The target is a DUF2116 family Zn-ribbon domain-containing protein from a Bacteroidales bacterium. Its site is a mostly helical surface, and the binder is a nanobody.

Target sequence: MGYDKNIRKMPVCLECGNRIRYGRTDKKFCCEDCRTKHHNDLARAGRSFRNKVIAIINRNYEILDGILRMGMDSADLVDLSALGFAPGMVTSYRHIGKHDVFTCYDIKYIMTKTRIYSIVKINNLSVNLQIKTEMKDQ

Starting nanobody: EVQLVESGGGQVETGGSLRLSCQASGSTEPPLIFAWFRQRPGKEREFVATIQNEDGKTTYGSSVKGRFTISRDNAKSTVYLQMNSLKPEDTAVYYCYAVYPGMSSWGQGTQVTVSS

Co-folded model of the target and the binder:
């Protein structure tokens, strides 16, 4: 009965849910296959979510770049939203004086409740720093 | 790179109809969004209509809602703007716009003139 009591106190596998029948009581997986699958699934889910966020930010960038290529430096948020612009998806934000200043990669703009203004590409130094940061994160 | 070519512009009388077309070429992926903009004489470029590729949802500018209809034919990589009950105020250069993963593109524009 003591051996059965030890088994009943053993944890369940985080992957398959079967009770772990041997090993330390802080063991989290019943086998290496379950441990590997669990960690691989978590890593894949993490990458999938980040890719979705990046895709939204990339779409914002293409909209802003398109506006700039047509010689425009401002736009209504209602029109941007109709194009799929997501105002909260930015790469940086700073409040400077009375303005909310945002960037989307190498494009900077000021945003109010109804419009964006002063849309401009940042100089070459900022672009070089962004490229260097991406290479370092590999 | 994607090229967008508008067609179907021209002259029409007040109350008439025109159908604009915009064909996309140079991409193997469908766009995320097609849109129409216009630039009226002496005015800034303004939003007219969008269609989202994912769910077909359409959005219209207030001055054209109920009169204009945006649609698409994905097999032909083409977006359309059906313009009904045209008014002199609709006189403009009409531009096609598309957003793709990793790029966006503007067409060169097509003139629509509505005579009184």
């Amino acid at each position: 009965m003591g051996y059965d009591k030890n088994i009943r106190k053993m944890p369940v596998c985080l992957e398959c849910g079967n009770r772990i029948r041997y090993g330390r009581t802080d063991k989290k997986f019943c086998c290496e296959d379950c441990r590997t699958k669990h960690h691989n699934d978590l890593a894949r889910a993490g990458r999938s979510f980040r890719n979705k966020v990046i895709a939204i930010i990339n779409r914002n960038y293409e909209i802003l770049d398109g506006i700039l290529r047509m010689g425009m430096d401002s736009a209504d948020l209602v029109d941007l939203s109709a194009l799929g612009f997501a105002p909260g998806m930015v790469t940086s934000y700073r409040h400077i004086g009375k303005h909310d200043v945002f960037t989307c990669y190498d494009i900077k703009y000021i945003m109010t409740k109804t419009r964006i203004y002063s849309i401009v590409k940042i100089n070459n130094l900022s672009v070089n720093l962004q490229i260097k940061t991406e290479m370092k994160d590999q | 790179e994607v090229q967008l070519v508008e067609s179907g512009g021209g002259q029409v009388e007040t109350g008439g109809s025109l159908r604009l077309s915009c064909q996309a070429s140079g991409s193997t992926e469908p766009p995320l969004i097609f849109a129409w903009f216009r630039q009226r004489p002496g005015k800034e470029r303004e939003f007219v209509a969008t269609i989202q590729n994912e769910d077909g949802k359409t959005t219209y500018g207030s001055s054209v809602k109920g009169r204009f209809t945006i649609s698409r034919d994905n097999a032909k990589s083409t977006v359309y703007l059906q313009m009904n009950s045209l008014k002199p105020e609709d006189t403009a250069v009409y531009y096609c716009y598309a957003v793709y993963p990793g790029m966006s593109s503007w067409g060169q524009g097509t003139q629509v003139t509505v005579s009184s």

Numbering runs sequentially along each chain, without an antibody scheme. At the start, the nanobody's CDR3 loop meets target Glu62, Arg69 and Leu83, its CDR1 meets Arg59 and Leu83, and its CDR2 meets Ala82. The framework adds packing, including against target Met70. All structures and changes in binding described here are computer predictions, not laboratory measurements. Each candidate adds swaps to the working design, the best so far, and is compared with it.

## Candidate 1

Problem: What do Tyr100Arg and Met103Val in CDR3 do?

Solution: The candidate ranks lower. Position 103 loses its backbone hydrogen bond to target Glu62, position 100 loses its faint contact there, and binder Leu32 leaves target Arg59. Any of these losses may contribute.

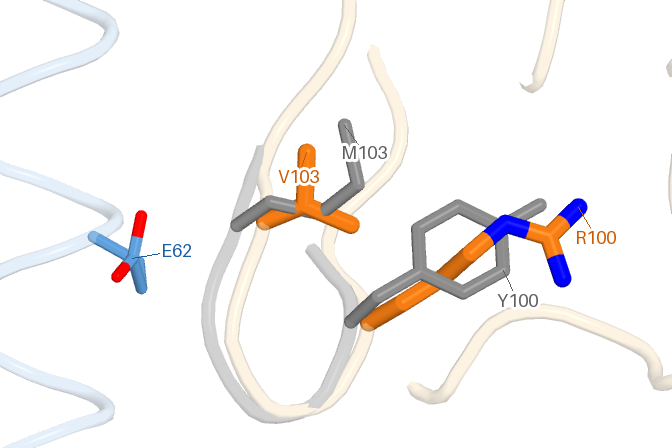
Met103Val and Tyr100Arg near target Glu62, with old side chains gray, new ones orange and target residues blue. Throughout, dashed lines are the polar contacts of just the one model drawn; the discussion ignores those that don't recur across predictions.

## Candidate 2

Problem: How do Tyr97Thr, Gly102Arg and Ser104Glu in CDR3 fare?

Solution: They rank far lower, with no reliable placement. Binder Tyr97 normally rests on target Leu83, while Ser104 hydrogen-bonds to target Glu62 and Arg69. A glutamate so near Glu62 may be repelled.

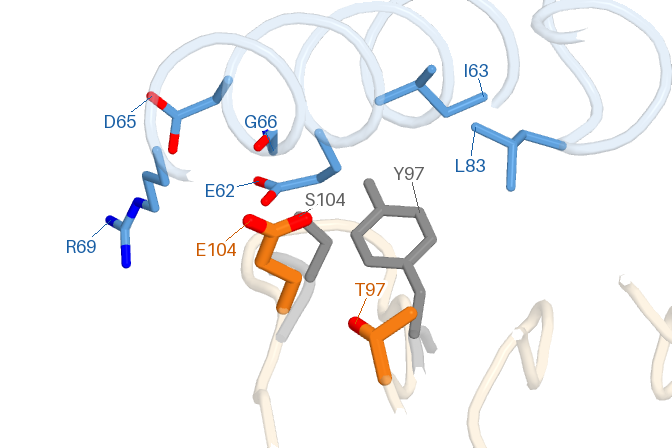
Ser104Glu and Tyr97Thr with target Glu62, Arg69 and Leu83.

## Candidate 3

Problem: What follows from Ala35Pro in CDR1 and Ser105Asp in CDR3?

Solution: A far lower rank, and an uncertain pose. The original residues only graze target Leu83 and Arg69, respectively, so contacts explain little. Proline might distort the nanobody's backbone.

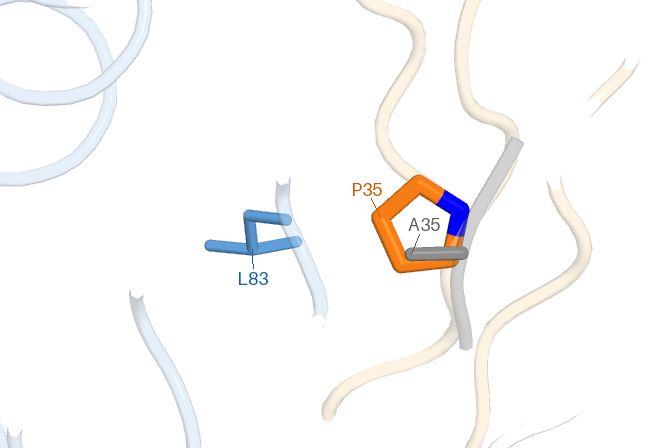
Ala35Pro with target Leu83.

## Candidate 4

Problem: What about Ala35Lys in CDR1 with Ser104Thr in CDR3?

Solution: This pair ranks far lower and cannot be placed confidently. Lysine may bring charge near hydrophobic target Leu83, or threonine's methyl may disturb the hydrogen bonds to target Glu62 and Arg69.

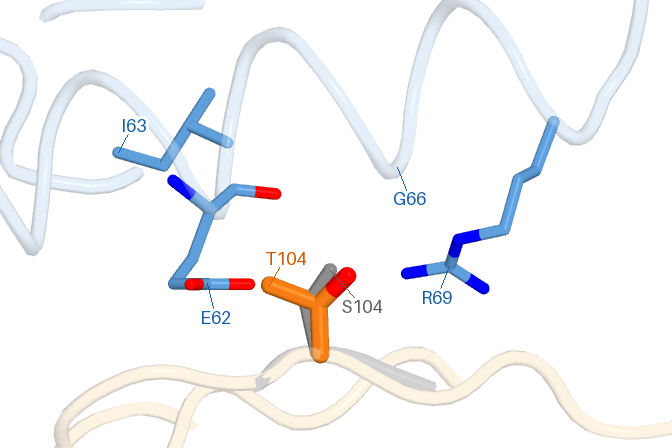
Ser104Thr laid onto the earlier pose, with target Glu62 and Arg69.

## Candidate 5

Problem: Where do Tyr97Met and Ser104Arg in CDR3 rank?

Solution: About level, so neither is kept. The nanobody sits differently, with Met97 making no lasting contact. Arg104 trades target Glu62 and Arg69 for a salt bridge with Asp73, a hydrogen bond to Ile119's backbone and packing against Ile131 and Thr133, which may compensate.

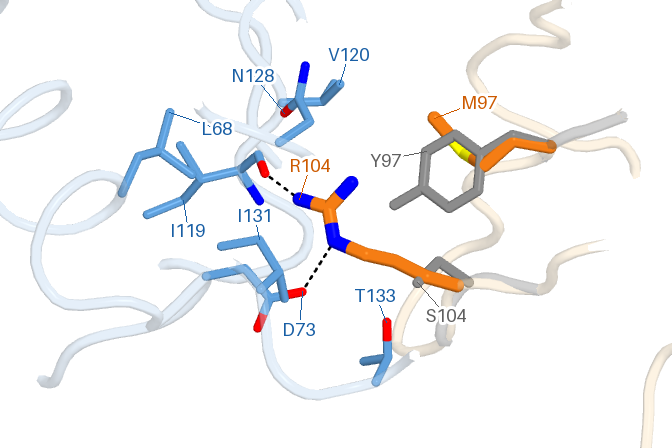
Ser104Arg and Tyr97Met with target Asp73 and Ile119, the old binder laid onto the new pose.

## Candidate 6

Problem: What happens when CDR3 takes Tyr97Lys, Gly102Lys and Met103Arg?

Solution: It ranks lower, in a changed pose. Lys97 leaves target Leu83 to hydrogen-bond with the backbones of Leu14 and Glu15 and form a salt bridge with Glu15. The other new charges find no stable partner, and position 103's bond to target Glu62 disappears.

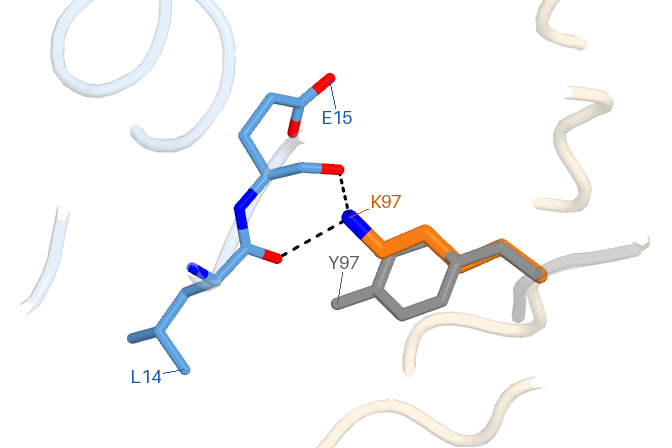
Tyr97Lys with target Leu14 and Glu15, the old binder laid onto the new pose.

## Candidate 7

Problem: How do Tyr97His and Ser105Phe in CDR3 compare?

Solution: They rank far lower, leaving the pose unresolved. Histidine may not replace tyrosine's packing against target Leu83, and phenylalanine may be too bulky where serine brushes target Arg69.

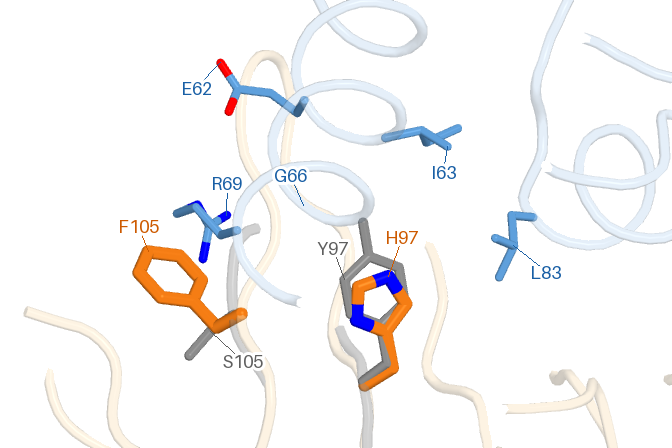
Tyr97His and Ser105Phe laid onto the earlier pose, with target Arg69 and Leu83.

## Candidate 8

Problem: What do Leu32Phe and Ile33Gly in CDR1 bring?

Solution: The rank hardly moves, and the working design stays. Phe32 retains the contact with target Arg59, while Gly33 gives up target Leu83. A new hydrogen bond from binder Tyr97 to target Ile63's backbone may offset that loss.

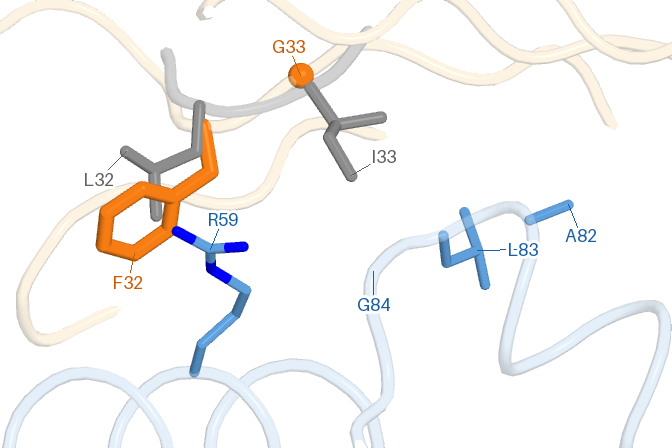
Leu32Phe and Ile33Gly with target Arg59 and Leu83.

## Candidate 9

Problem: What comes of Tyr97Asp and Tyr100Asn in CDR3?

Solution: The result ranks far lower, without a dependable pose. Aspartate plausibly suits target Leu83 much less than an aromatic ring does, though losing binder Tyr100, which skims target Glu62, could also matter.

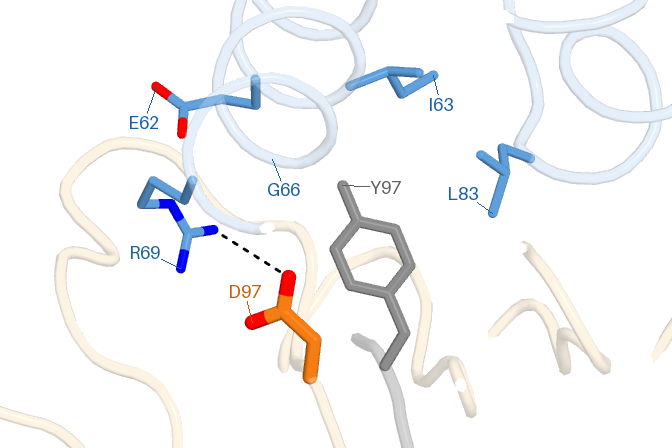
Tyr97Asp with target Glu62, Ile63 and Leu83.

## Candidate 10

Problem: How do Val99Leu, Gly102Asn and Ser104Asn in CDR3 fare?

Solution: They rank higher, and all three enter the working design. Leu99 packs against target Arg59, Glu62 and Ile63, which valine scarcely reaches. Asn102 hydrogen-bonds to target Asn58. Asn104, whose amide can both donate and accept hydrogen bonds, engages target Asp65 as well as Glu62 and Arg69. Together these gains seem to outweigh binder Leu32 leaving target Arg59.

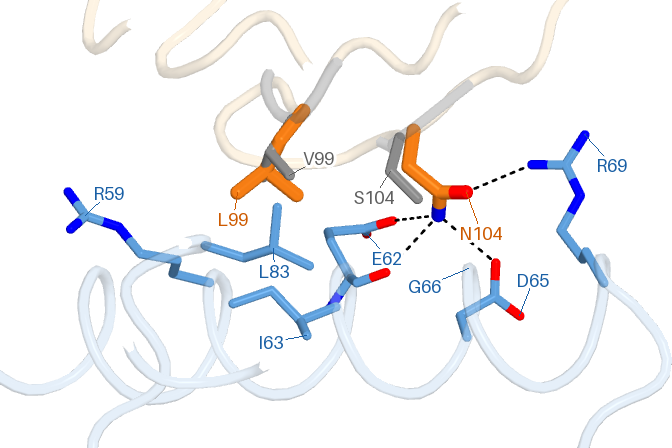
Ser104Asn and Val99Leu with target Arg59, Glu62, Asp65 and Arg69.

## Candidate 11

Problem: What about Thr50Ser and Thr59Phe in CDR2?

Solution: The pair ranks higher and is carried forward. In the previous working design Thr50 only packs against target Ala82, whereas the smaller Ser50 hydrogen-bonds to its backbone. Phe59 keeps threonine's contact with that alanine, perhaps offering more nonpolar surface.

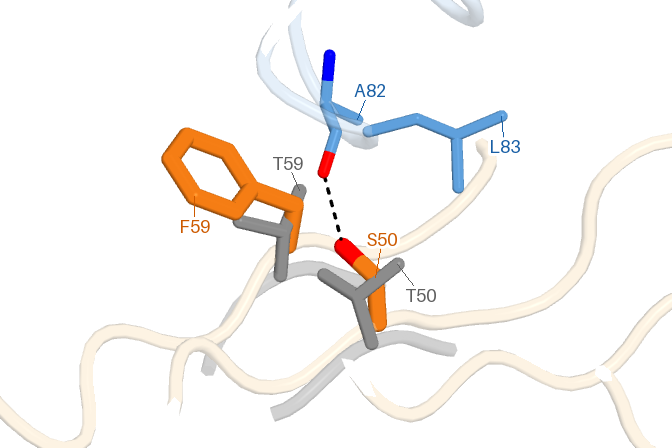
Thr50Ser and Thr59Phe with target Ala82 and Leu83.

## Candidate 12

Problem: Where does Phe59Thr in CDR2, with Leu99Val and Tyr100Phe in CDR3, rank?

Solution: About the same, so it is set aside. Thr59 still meets target Ala82, Phe100 still grazes target Glu62, and Val99 loses most of leucine's packing. Binder Tyr97 gains target Gly66 as binder Arg45 loses target Met72. Neither Phe59 nor Leu99 appears essential.

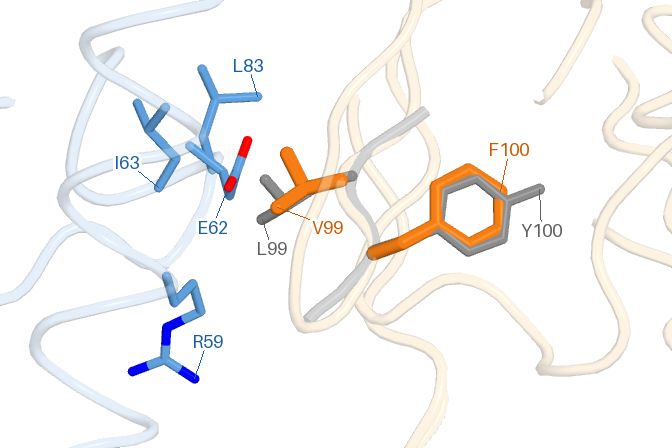
Leu99Val and Tyr100Phe with target Arg59, Glu62 and Ile63.

## Candidate 13

Problem: What do Ser50Ala in CDR2 and Asn104Asp in CDR3 do?

Solution: They rank far lower, with no trustworthy pose. Alanine lacks the hydroxyl for bonding to target Ala82, and aspartate is probably repelled by target Glu62 and Asp65, both partners of asparagine. Either could be responsible.

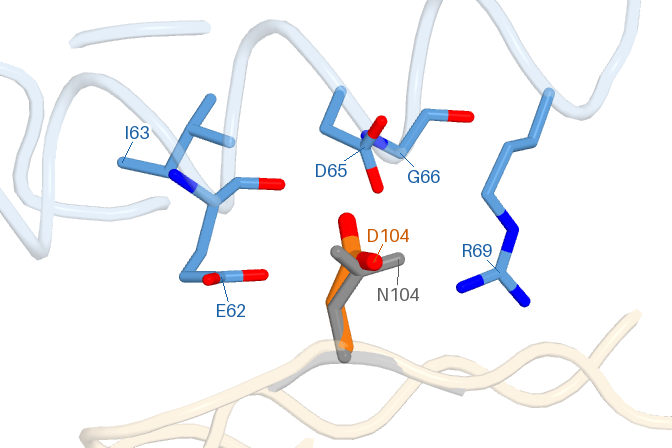
Asn104Asp laid onto the earlier pose, with target Glu62, Asp65 and Arg69.

## Candidate 14

Problem: What follows from Ile33Leu in CDR1 and Leu99Phe in CDR3?

Solution: The rank is far lower and the placement uncertain. Leu99 already lies against target Arg59, Glu62 and Ile63, so a ring may overcrowd the spot. Altered branching beside target Leu83 may also contribute.

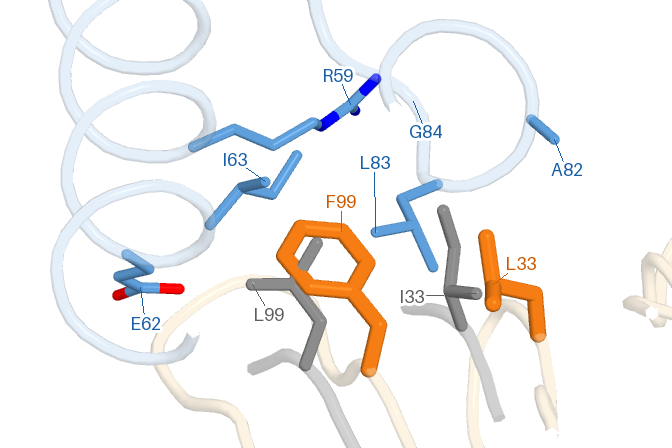
Leu99Phe and Ile33Leu with target Arg59, Ile63 and Leu83.

## Candidate 15

Problem: How do Ile33Val in CDR1 and Asn102Leu in CDR3 compare?

Solution: Ranking higher, this becomes the working design. Val33 preserves the packing against target Leu83. Leu102 settles against target Asn58, which Asn102 by now only brushes, so nonpolar contact may serve better here. Framework Arg45 gains a hydrogen bond to target Met70's backbone but loses Met72.

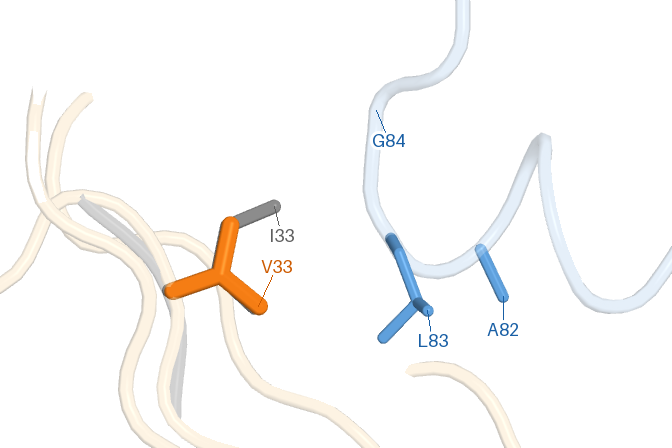
Ile33Val with target Ala82, Leu83 and Gly84.

## Candidate 16

Problem: What comes of Ala35Met in CDR1 and Gln52Phe in CDR2?

Solution: The candidate ranks far lower and has no convincing pose. Phenylalanine cannot reproduce glutamine's hydrogen bond to target Ala82's backbone, and methionine may not fit where alanine just reaches target Leu83.

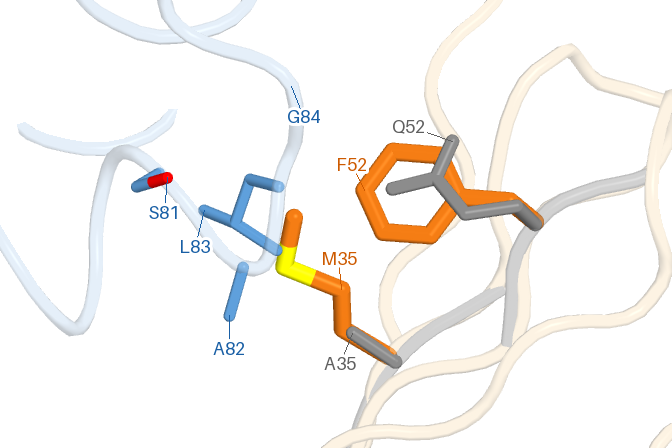
Gln52Phe and Ala35Met laid onto the earlier pose, with target Ala82 and Leu83.

## Candidate 17

Problem: What happens with Val33Tyr in CDR1 and Tyr97Val in CDR3?

Solution: They rank far lower, and no clear pose emerges. Tyr33 may crowd target Leu83, while Val97 lacks a hydroxyl for the bond that Tyr97 now makes to target Glu62's backbone.

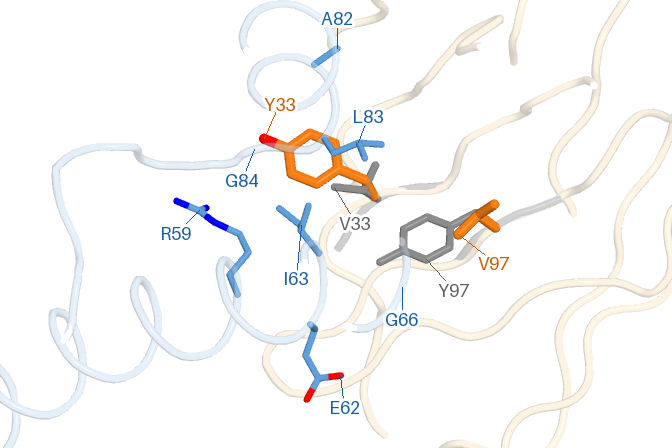
Val33Tyr and Tyr97Val laid onto the earlier pose, with target Glu62 and Leu83.

## Candidate 18

Problem: Where do Ser50Leu in CDR2 and Pro101Arg in CDR3 rank?

Solution: Far lower, with the pose in doubt. Leucine puts bulk where serine hydrogen-bonds to target Ala82. Pro101 only skims target Asn58, Arg59 and Glu62, but its rigidity may help shape the loop.

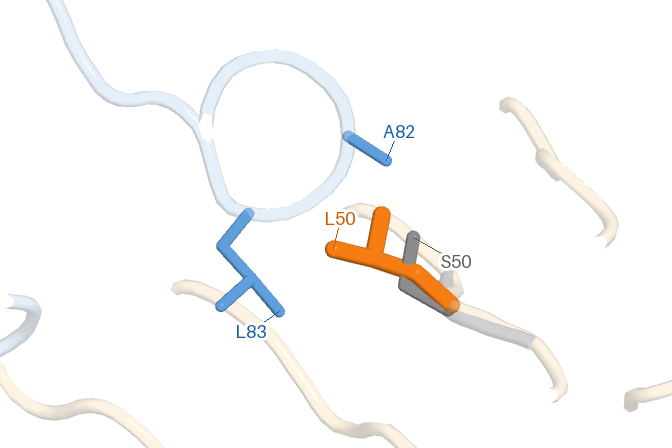
Ser50Leu laid onto the earlier pose, with target Ala82 and Leu83.

## What the predictions favor

Candidate 15 is the best overall, ranking far higher than the start with a confidently predicted interface. It carries Ile33Val, Thr50Ser, Thr59Phe, Val99Leu, Gly102Leu and Ser104Asn.

Final nanobody: EVQLVESGGGQVETGGSLRLSCQASGSTEPPLVFAWFRQRPGKEREFVASIQNEDGKTFYGSSVKGRFTISRDNAKSTVYLQMNSLKPEDTAVYYCYALYPLMNSWGQGTQVTVSS

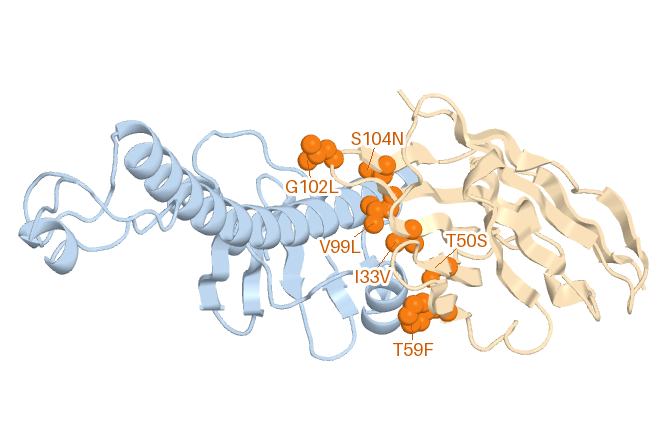
The final complex, with the target pale blue, the binder pale orange and side chains that differ from the start as orange spheres.

Against target Glu62, Asp65 and Arg69, the predictions favor neutral hydrogen-bonding groups: binder Asn104 reaches all three, while Tyr97 and the Met103 backbone add bonds to Glu62. Nearby, binder leucines 99 and 102 pack along the helix, though valine at 99 appears tolerable.

Around target Ala82 and Leu83, they favor polar Ser50 and Gln52 on the binder to meet the backbone, surrounded by nonpolar Val33, Phe37, Phe47 and, optionally, Phe59. Framework Arg45, Tyr95 and Trp106 cover target Met70, although no swap tests them.

Because swaps always come in groups, individual preferences remain inferences. The pattern argues against acidic residues at binder position 104, replacing Ala35 or Tyr97, aromatic bulk at 33 or 99, and removing the hydrogen-bonding side chains at 50 and 52.